The target is the putative type II restriction enzyme MjaVIP from Methanocaldococcus jannaschii: MLHFGGFIMEINHISKILEKEREEYIRNKVEEYLKQGFSKDDAVNKANQSWRTYIGHRIQDVIYNLLKKFLKDSGLKVTTDKALNNRNLPEELDKVKRLIAINYGEYLFLPDADVIVYKVENNDIKIIAIISVKNSFRERRFETTYWKLKLKESPVTSHIKVFLATPDKDNEISYKCPNGKPKKMRIILEYELDGIYFLKEDFEETEKAKHFGKIVEDIIEISKKL

The starting design is an 83-residue minibinder: SDLEKRAEMLIEFAEYLIRLAEELLEEGRPKFAIEWLKFAVRFLQLALELARKNNLDELAERIEKLIERAKELIERAEKIKES

Backbone model:
Amino acid sequence: MLHFGGFIMEINHISKILEKEREEYIRNKVEEYLKQGFSKDDAVNKANQSWRTYIGHRIQDVIYNLLKKFLKDSGLKVTTDKALNNRNLPEELDKVKRLIAINYGEYLFLPDADVIVYKVENNDIKIIAIISVKNSFRERRFETTYWKLKLKESPVTSHIKVFLATPDKDNEISYKCPNGKPKKMRIILEYELDGIYFLKEDFEETEKAKHFGKIVEDIIEISKKL
Amino acid sequence: SDLEKRAEMLIEFAEYLIRLAEELLEEGRPKFAIEWLKFAVRFLQLALELARKNNLDELAERIEKLIERAKELIERAEKIKES
């Protein structure tokens, strides 16, 4: 079992590291876009969009590699929605893709899950959890709850745990309203999801709202019950 | 042993972070690489603490070498940042 105190403290630094580079990244991107002939305002808007894409991919990659390393000895495997969208899927990943697909009549769509945890037992695949990674909630604030609700509609996918991992960059769900009550978005997300895992220290812990470093233990415990 | 497996998980994640930093250095991003290297050293220090408390001498020596490598990369990155 991991020594969670030291691990939890260290893992929360991911968002701090990423934020330290934001100003330089945006400045360099603005210069790049200005050289391409964009106006100042367009260059700034494009640079901010570029940063949001960059930081989102970086956080996802770090979380993917963390989970892959720390879940391996528990017999748990980790993949990504990006990997599942590749054209030449190995048989195992093709099965994972089919097991999480959502049926819309004649069409099948993957939930917008960034990281997928599964196990293989007796040549059968069981999806344990999907983790959605959100840096902020300015757009698509309830996308993760939508996928949770869709997965619950089928007995084949209803067991799949849906987690949100977030630095909550703009304090949209970690901070309370001035009257001391949780914000509406926090209440809804915490009620509907199986867990919210914060990549920051400044939030109120609850049964479902935890430090990100606790996600490894939680996934392992869930897998034992399936 | 369980203790050895826990230390190995920390080491493997730190090695990923070091590789991430090396890629950033190749991209001309030394300031960013330094932060990831410092982060990697923190995980290696956790692994070293675990190894020492449990008398895993060969593992501790391996971790110490990785820390030295990461610190050498930090020094290199600092030079690149200043030029």
């Amino acid at each position: 079992m991991l020594h969670f105190g030291g691990f939890i403290m260290e893992i929360n630094h991911i968002s701090k590291i990423l934020e330290k580079e934001r100003e330089e990244y945006i400045r360099n991107k603005v210069e790049e876009y200005l050289k391409q002939g964009f106006s100042k305002d367009d260059a700034v808007n494009k640079a901010n969009q570029s940063w949001r894409t960059y930081i989102g991919h970086r956080i996802q990659d770090v979380i993917y590699n963390l989970l892959k390393k720390f879940l391996k000895d528990s017999g748990l495997k980790v993949t990504t929605d990006k990997a599942l969208n590749n054209r030449n899927l190995p048989e195992e990943l093709d099965k994972v893709k089919r097991l999480i697909a959502i049926n819309y009549g004649e069409y099948l769509f993957l939930p917008d899950a960034d990281v997928i945890v599964y196990k293989v037992e007796n040549n059968d695949i069981k999806i344990i959890a999907i983790i959605s990674v959100k840096n902020s909630f300015r757009e698509r604030r309830f996308e993760t709850t939508y996928w949770k609700l869709k997965l619950k509609e089928s007995p084949v996918t209803s067991h799949i745990k849906v987690f949100l991992a977030t630095p909550d960059k703009d304090n949209e769900i970690s901070y309370k309203c001035p009257n001391g009550k949780p914000k509406k978005m926090r209440i809804i997300l915490e009620y509907e999801l199986d867990g919210i895992y914060f990549l920051k220290e400044d939030f109120e812990e609850t049964e479902k709202a935890k430090h990100f470093g606790k996600i490894v233990e939680d996934i392992i415990e869930i897998s034992k019950k399936l | 042993s369980d203790l050895e497996k826990r230390a190995e998980m920390l080491i493997e994640f730190a090695e990923y972070l070091i590789r991430l930093a090396e890629e950033l250095l190749e991209e001309g991003r030394p300031k960013f690489a330094i932060e990831w290297l410092k982060f990697a050293v923190r995980f290696l220090q956790l692994a070293l603490e675990l190894a020492r408390k449990n008398n895993l001498d060969e593992l501790a020596e391996r971790i110490e070498k990785l820390i030295e490598r990461a610190k050498e990369l930090i020094e290199r990155a600092e030079k690149i940042k200043e030029s």

The site is largely helical, with a hydrophobic stretch that includes target Phe7, Ile14, Ile17, Val62, Leu66 and Phe70. Around it lie charged target residues such as Glu10, Lys20, Glu21, Glu24, Arg58 and Asp73. The binder covers this surface with its first two helices. All structures and binding effects described here are computed predictions, and none has been measured. Each step modifies the best design so far, called the template, and is compared with it.

The first step puts leucine in place of binder Met9, methionine in place of Phe39 and isoleucine in place of Phe43. Predicted binding is probably reduced, and the template stays. On the first helix, Leu9 keeps target Phe70 but loses Asp73. On the second, Met39 trades target His13 for Ile11, which binder Ile43 no longer reaches. Removing aromatic surface may loosen the fit, although the substitutions cannot be judged separately.

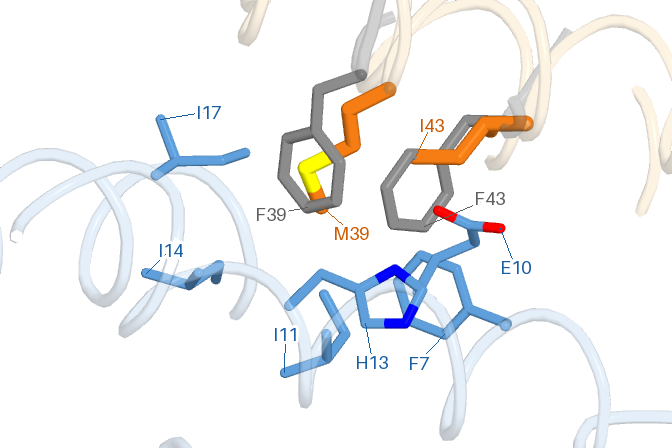
Methionine replaces binder Phe39 and isoleucine replaces Phe43, with old side chains gray, new ones orange, and target residues including Phe7, Glu10 and Ile17 blue. Here and below, any dashes link polar atoms that lie close in one sampled model; the description keeps to bonds found in a majority of the models.

Methionine in place of binder Phe39 is next combined with glutamate in place of both Leu46 and Leu50. Predicted affinity decreases, and the variant is dropped. Met39 touches only target Ile11 and Ile17, Glu46 shifts from target Gly6 to Phe7, and Glu50 loses the leucine's contact with target His3. A carboxylate is plausibly a poor neighbour for the nonpolar ring of Phe7.

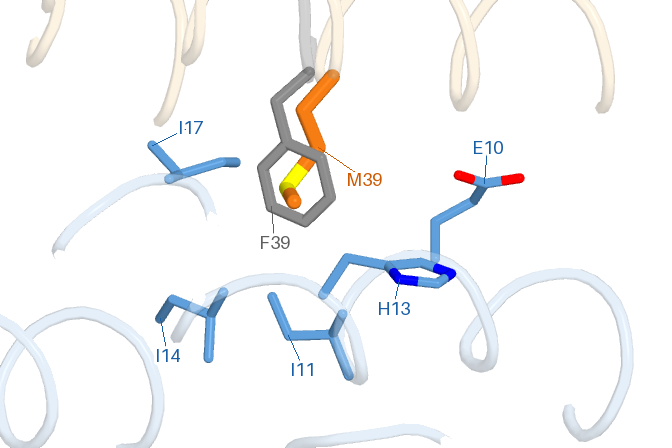
Methionine in place of binder Phe39, beside target Glu10, Ile11, His13, Ile14 and Ile17.

With glutamine alone in place of binder Met9, predicted affinity increases, and this design becomes the template. Methionine simply rests against target Phe70 and Asp73. Glutamine still lies against Phe70, but also hydrogen-bonds to its backbone and to Asp73. An amide of similar length appears to suit this spot, where a target helix ends and offers polar partners.

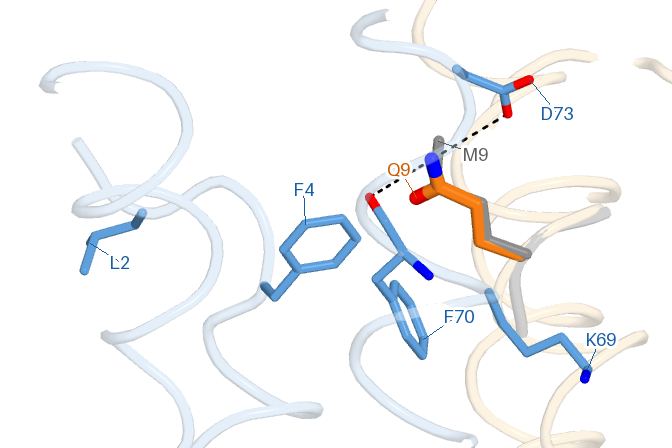
Glutamine in place of binder Met9, near target Lys69, Phe70 and Asp73.

The next step places lysine in place of binder Gln9, leucine in place of Phe39 and methionine in place of Leu46. It comes out slightly behind in the prediction and is not kept. Lys9 exchanges the glutamine's hydrogen bonds for a salt bridge with target Asp73, perhaps an inferior trade. Leu39 keeps target Glu10 and Ile17 but loses His13 and Ile14, while binder Met46 extends beyond target Gly6 to Phe7 and Glu10.

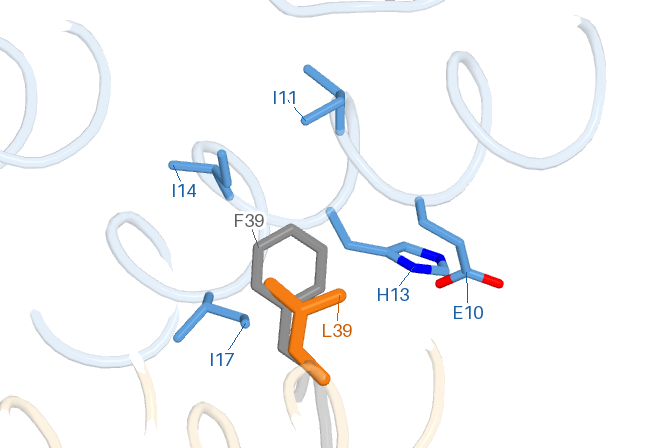
Leucine in place of binder Phe39, with target Glu10, His13, Ile14 and Ile17.

Tyrosine in place of binder Lys5 then accompanies the same leucine in place of Phe39 and methionine in place of Leu46. The modelled interaction gets slightly weaker, so the template stands. Tyr5 meets target Asp73 as lysine does, but without a complementary charge. Leu39 gives up target Ile14, which binder Trp36 picks up, and Met46 adds target Phe7. Binder Phe13 and Phe43 lose target Val62 and Ile11, respectively, which may contribute to the decline.

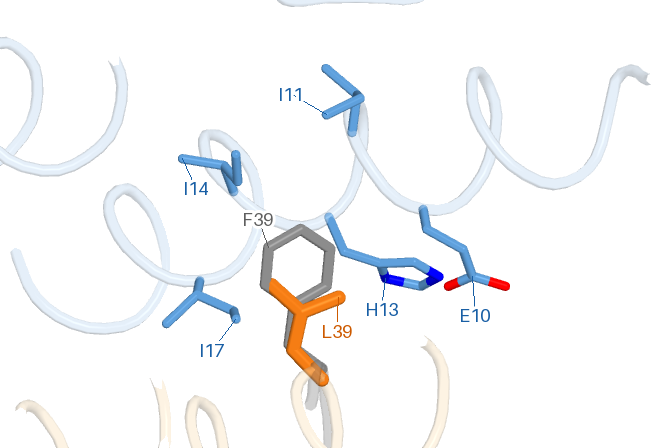
Leucine in place of binder Phe39, facing target Glu10, Ile11, His13, Ile14 and Ile17.

Another step introduces glutamate in place of binder Leu20, arginine in place of Lys31 and lysine in place of Phe32. Predicted binding is greatly reduced, and the substitutions are discarded. In the template, Leu20 lies against target Arg58, Phe32 lies against target Glu21, and Lys31 grazes target Glu24. The variant cannot be placed reliably, so its contacts offer no explanation. One possibility is that these charged target side chains need nonpolar support along their stems.

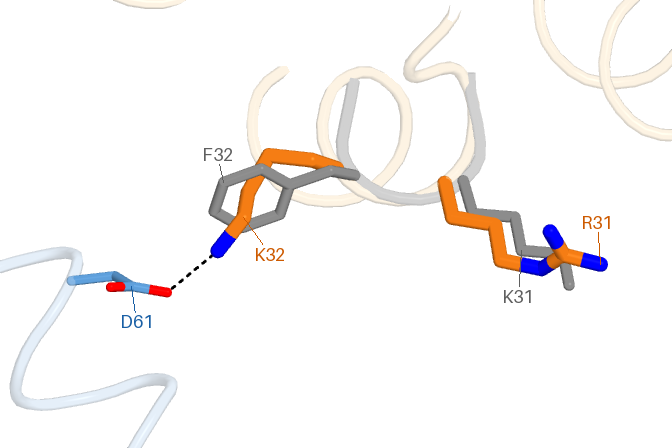
Lysine in place of binder Phe32 and arginine in place of Lys31, with the template overlaid on the variant and target Asp61 drawn.

Leucine in place of binder Glu27 is now tried with leucine in place of Phe39 and methionine in place of Leu46. Predicted binding is slightly improved, and all three enter the template. Leu39 covers less of the target than phenylalanine does, but Met46 adds target Phe7 and Glu10, binder Glu35 gains target Ile17, and binder Trp36 gains target Ile14. Position 27 has no lasting target contact before or after. Since the other two substitutions also occur in slightly weaker variants, the contacts do not explain the gain.

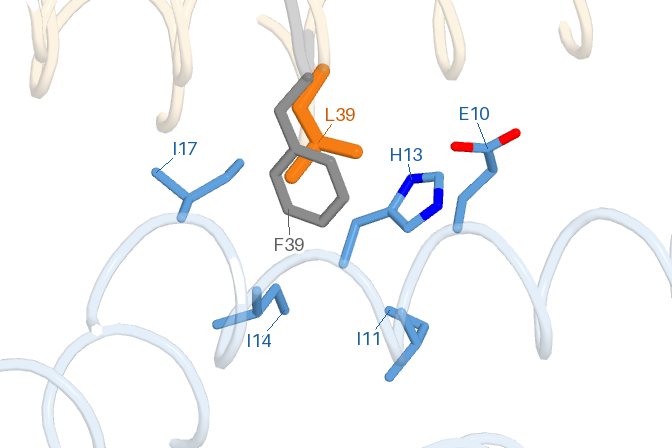
Leucine in place of binder Phe39, alongside target Glu10, His13, Ile14 and Ile17.

Glutamate in place of binder Leu27, together with tryptophan in place of Phe43, is predicted to diminish binding and is not adopted. Position 27 remains off the interface. Trp43 retains target Phe7, Glu10 and Ile11 and also reaches Phe70, while binder Phe13 loses its own contact with that ring. The larger indole may displace a useful neighbour.

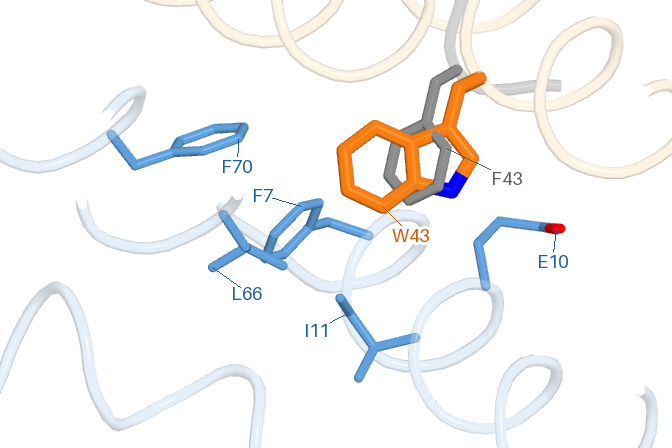
Tryptophan in place of binder Phe43, among target Phe7, Glu10, Ile11, Leu66 and Phe70.

With valine in place of binder Leu17 and glutamate in place of Leu27, predicted affinity decreases slightly, and the template is retained. Neither position engages the target steadily in either design. The cause may lie within the binder, since valine is smaller than leucine and less favourable in a helix.

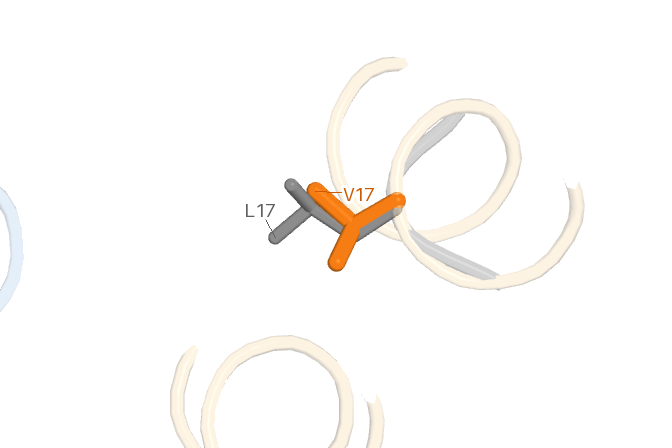
Valine in place of binder Leu17, with no target residue near enough to draw.

Arginine in place of binder Lys5, again with glutamate in place of Leu27, leaves predicted binding essentially unchanged, and neither is carried forward. Arg5 preserves both the positive charge and the contact with target Asp73. Position 27 still lacks a stable partner, and the result suggests that leucine there is not essential.

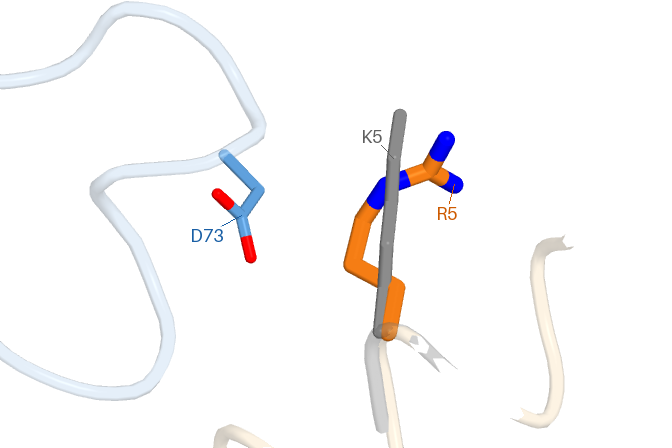
Arginine in place of binder Lys5, next to target Asp73.

The following step puts tyrosine in place of binder Leu24 and glutamine in place of Lys53. It comes out slightly ahead in the prediction and becomes the template. Leu24, on the first helix, only brushes target Glu21, Tyr54 and Arg58, whereas tyrosine hydrogen-bonds to each and leans against Glu21 and Arg58. Binder Arg29 also gains a salt bridge to target Glu24. Against this, binder Tyr16 loses its hydrogen bond to target Asp61, and binder Phe43 loses target Ile11. Position 53 stays clear of the target, so tyrosine is the likelier contributor, although it is not tested alone.

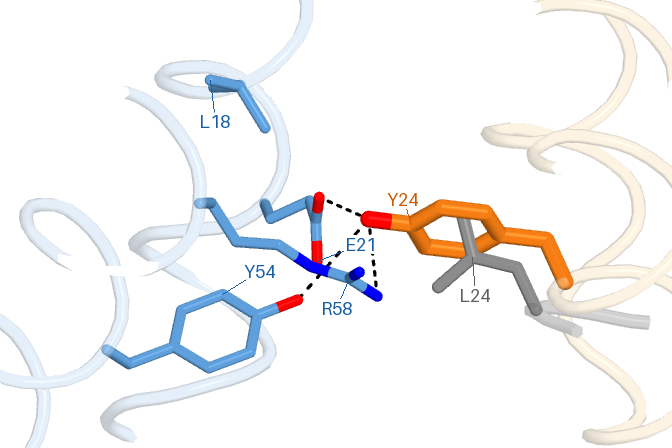
Tyrosine in place of binder Leu24, with target Leu18, Glu21, Tyr54 and Arg58.

Next come glutamate in place of binder Leu27, isoleucine in place of Phe32 and lysine in place of Gln53. The modelled interaction is about as strong as before, and the template stays. Ile32 holds target Glu21 but loses Lys20 and Glu24, while binder positions 27 and 53 remain uninvolved. Binder Lys31 loses its salt bridge to target Glu24, possibly offset by the restored hydrogen bond from binder Tyr16 to target Asp61.

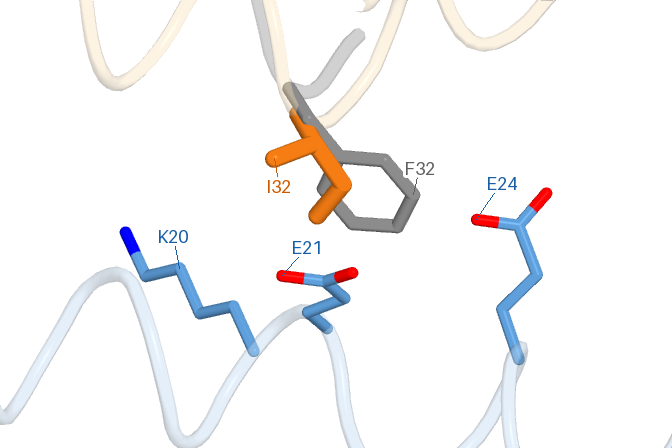
Isoleucine in place of binder Phe32, opposite target Lys20, Glu21 and Glu24.

A further step combines tryptophan in place of binder Arg6, threonine in place of Phe32 and leucine in place of Trp36. Predicted affinity decreases, and the variant is set aside. Trp6 exchanges target Met1 for Phe4, Phe7 and Phe70, but binder Thr32 hardly reaches the target, and Leu36 keeps target Ile17 while losing Ile14 and Leu18. The salt bridges to target Glu24 disappear, although binder Glu23 forms one with target Arg58. The losses around the second helix seem to outweigh the gains.

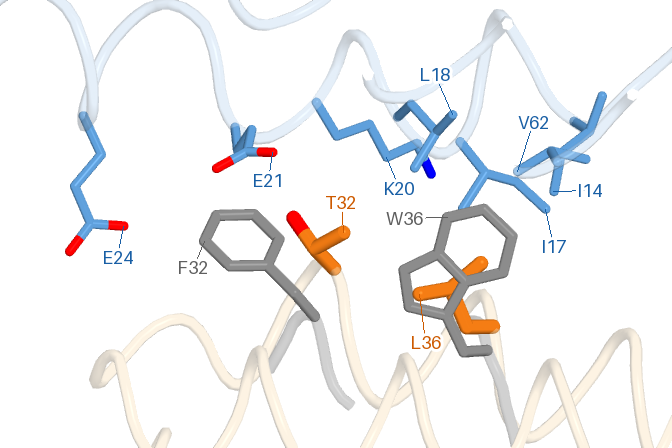
Leucine in place of binder Trp36 and threonine in place of Phe32, near target Ile14, Ile17, Leu18 and Glu21.

With tyrosine in place of binder Lys31 and leucine in place of Glu35, the modelled interaction gets far weaker, and the template is kept. The original residues form salt bridges with target Glu24 and Lys20, respectively. The variant sits differently, with Tyr31 against target Lys169 and Leu35 against target Ile59 and Leu199. The charge pairs may therefore help to orient the binder, though their separate roles are unresolved.

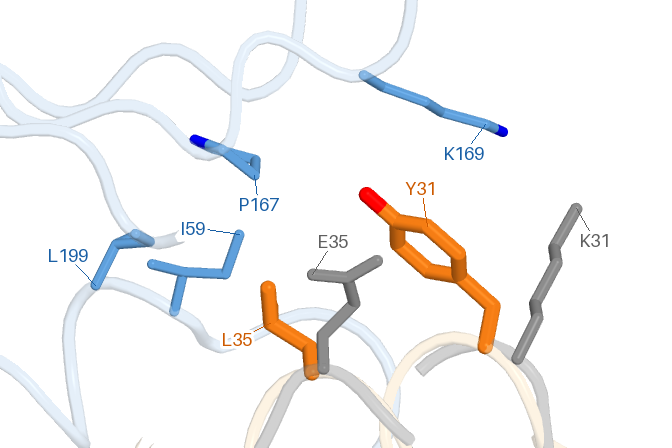
Leucine in place of binder Glu35 and tyrosine in place of Lys31, with the template overlaid on the variant near target Ile59, Pro167, Lys169 and Leu199.

The best design overall carries Gln9, Tyr24, Leu27, Leu39, Met46 and Gln53, and comes out far ahead of the start in the prediction, with a confidently modelled interface: SDLEKRAEQLIEFAEYLIRLAEEYLELGRPKFAIEWLKLAVRFLQMALELARQNNLDELAERIEKLIERAKELIERAEKIKES

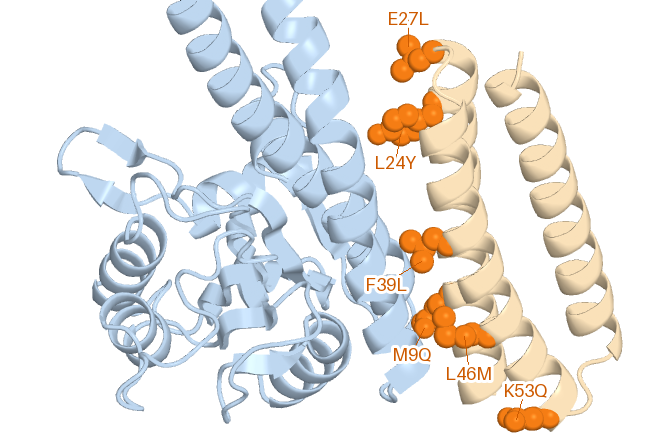
The final complex, with the target pale blue, the binder pale orange and side chains that differ from the start as orange spheres.

The predictions favour a hydrophobic centre with matched polar edges. Binder Leu10, Phe13, Tyr16, Trp36 and Phe43 cover the target's nonpolar stretch, while leucine at position 39 is accommodated alongside methionine at 46. At the edges, the clearest preference is for glutamine at position 9, bonding to target Asp73 and the Phe70 backbone. Tyrosine at position 24 probably helps by reaching target Glu21, Tyr54 and Arg58. The favoured design also pairs binder Arg29 and Lys31 with target Glu24, binder Glu35 with target Lys20, binder Arg42 with target Glu10, and binder Glu12 with target Lys72.

The evidence on what to avoid comes from combined substitutions and is less certain. The predictions disfavour removing the binder's charges at 31 and 35 together, placing charges at 20 and 32 or at 46 and 50, and shrinking Phe32 and Trp36 at once. At position 43, they lean towards keeping phenylalanine over either the smaller isoleucine or the larger tryptophan.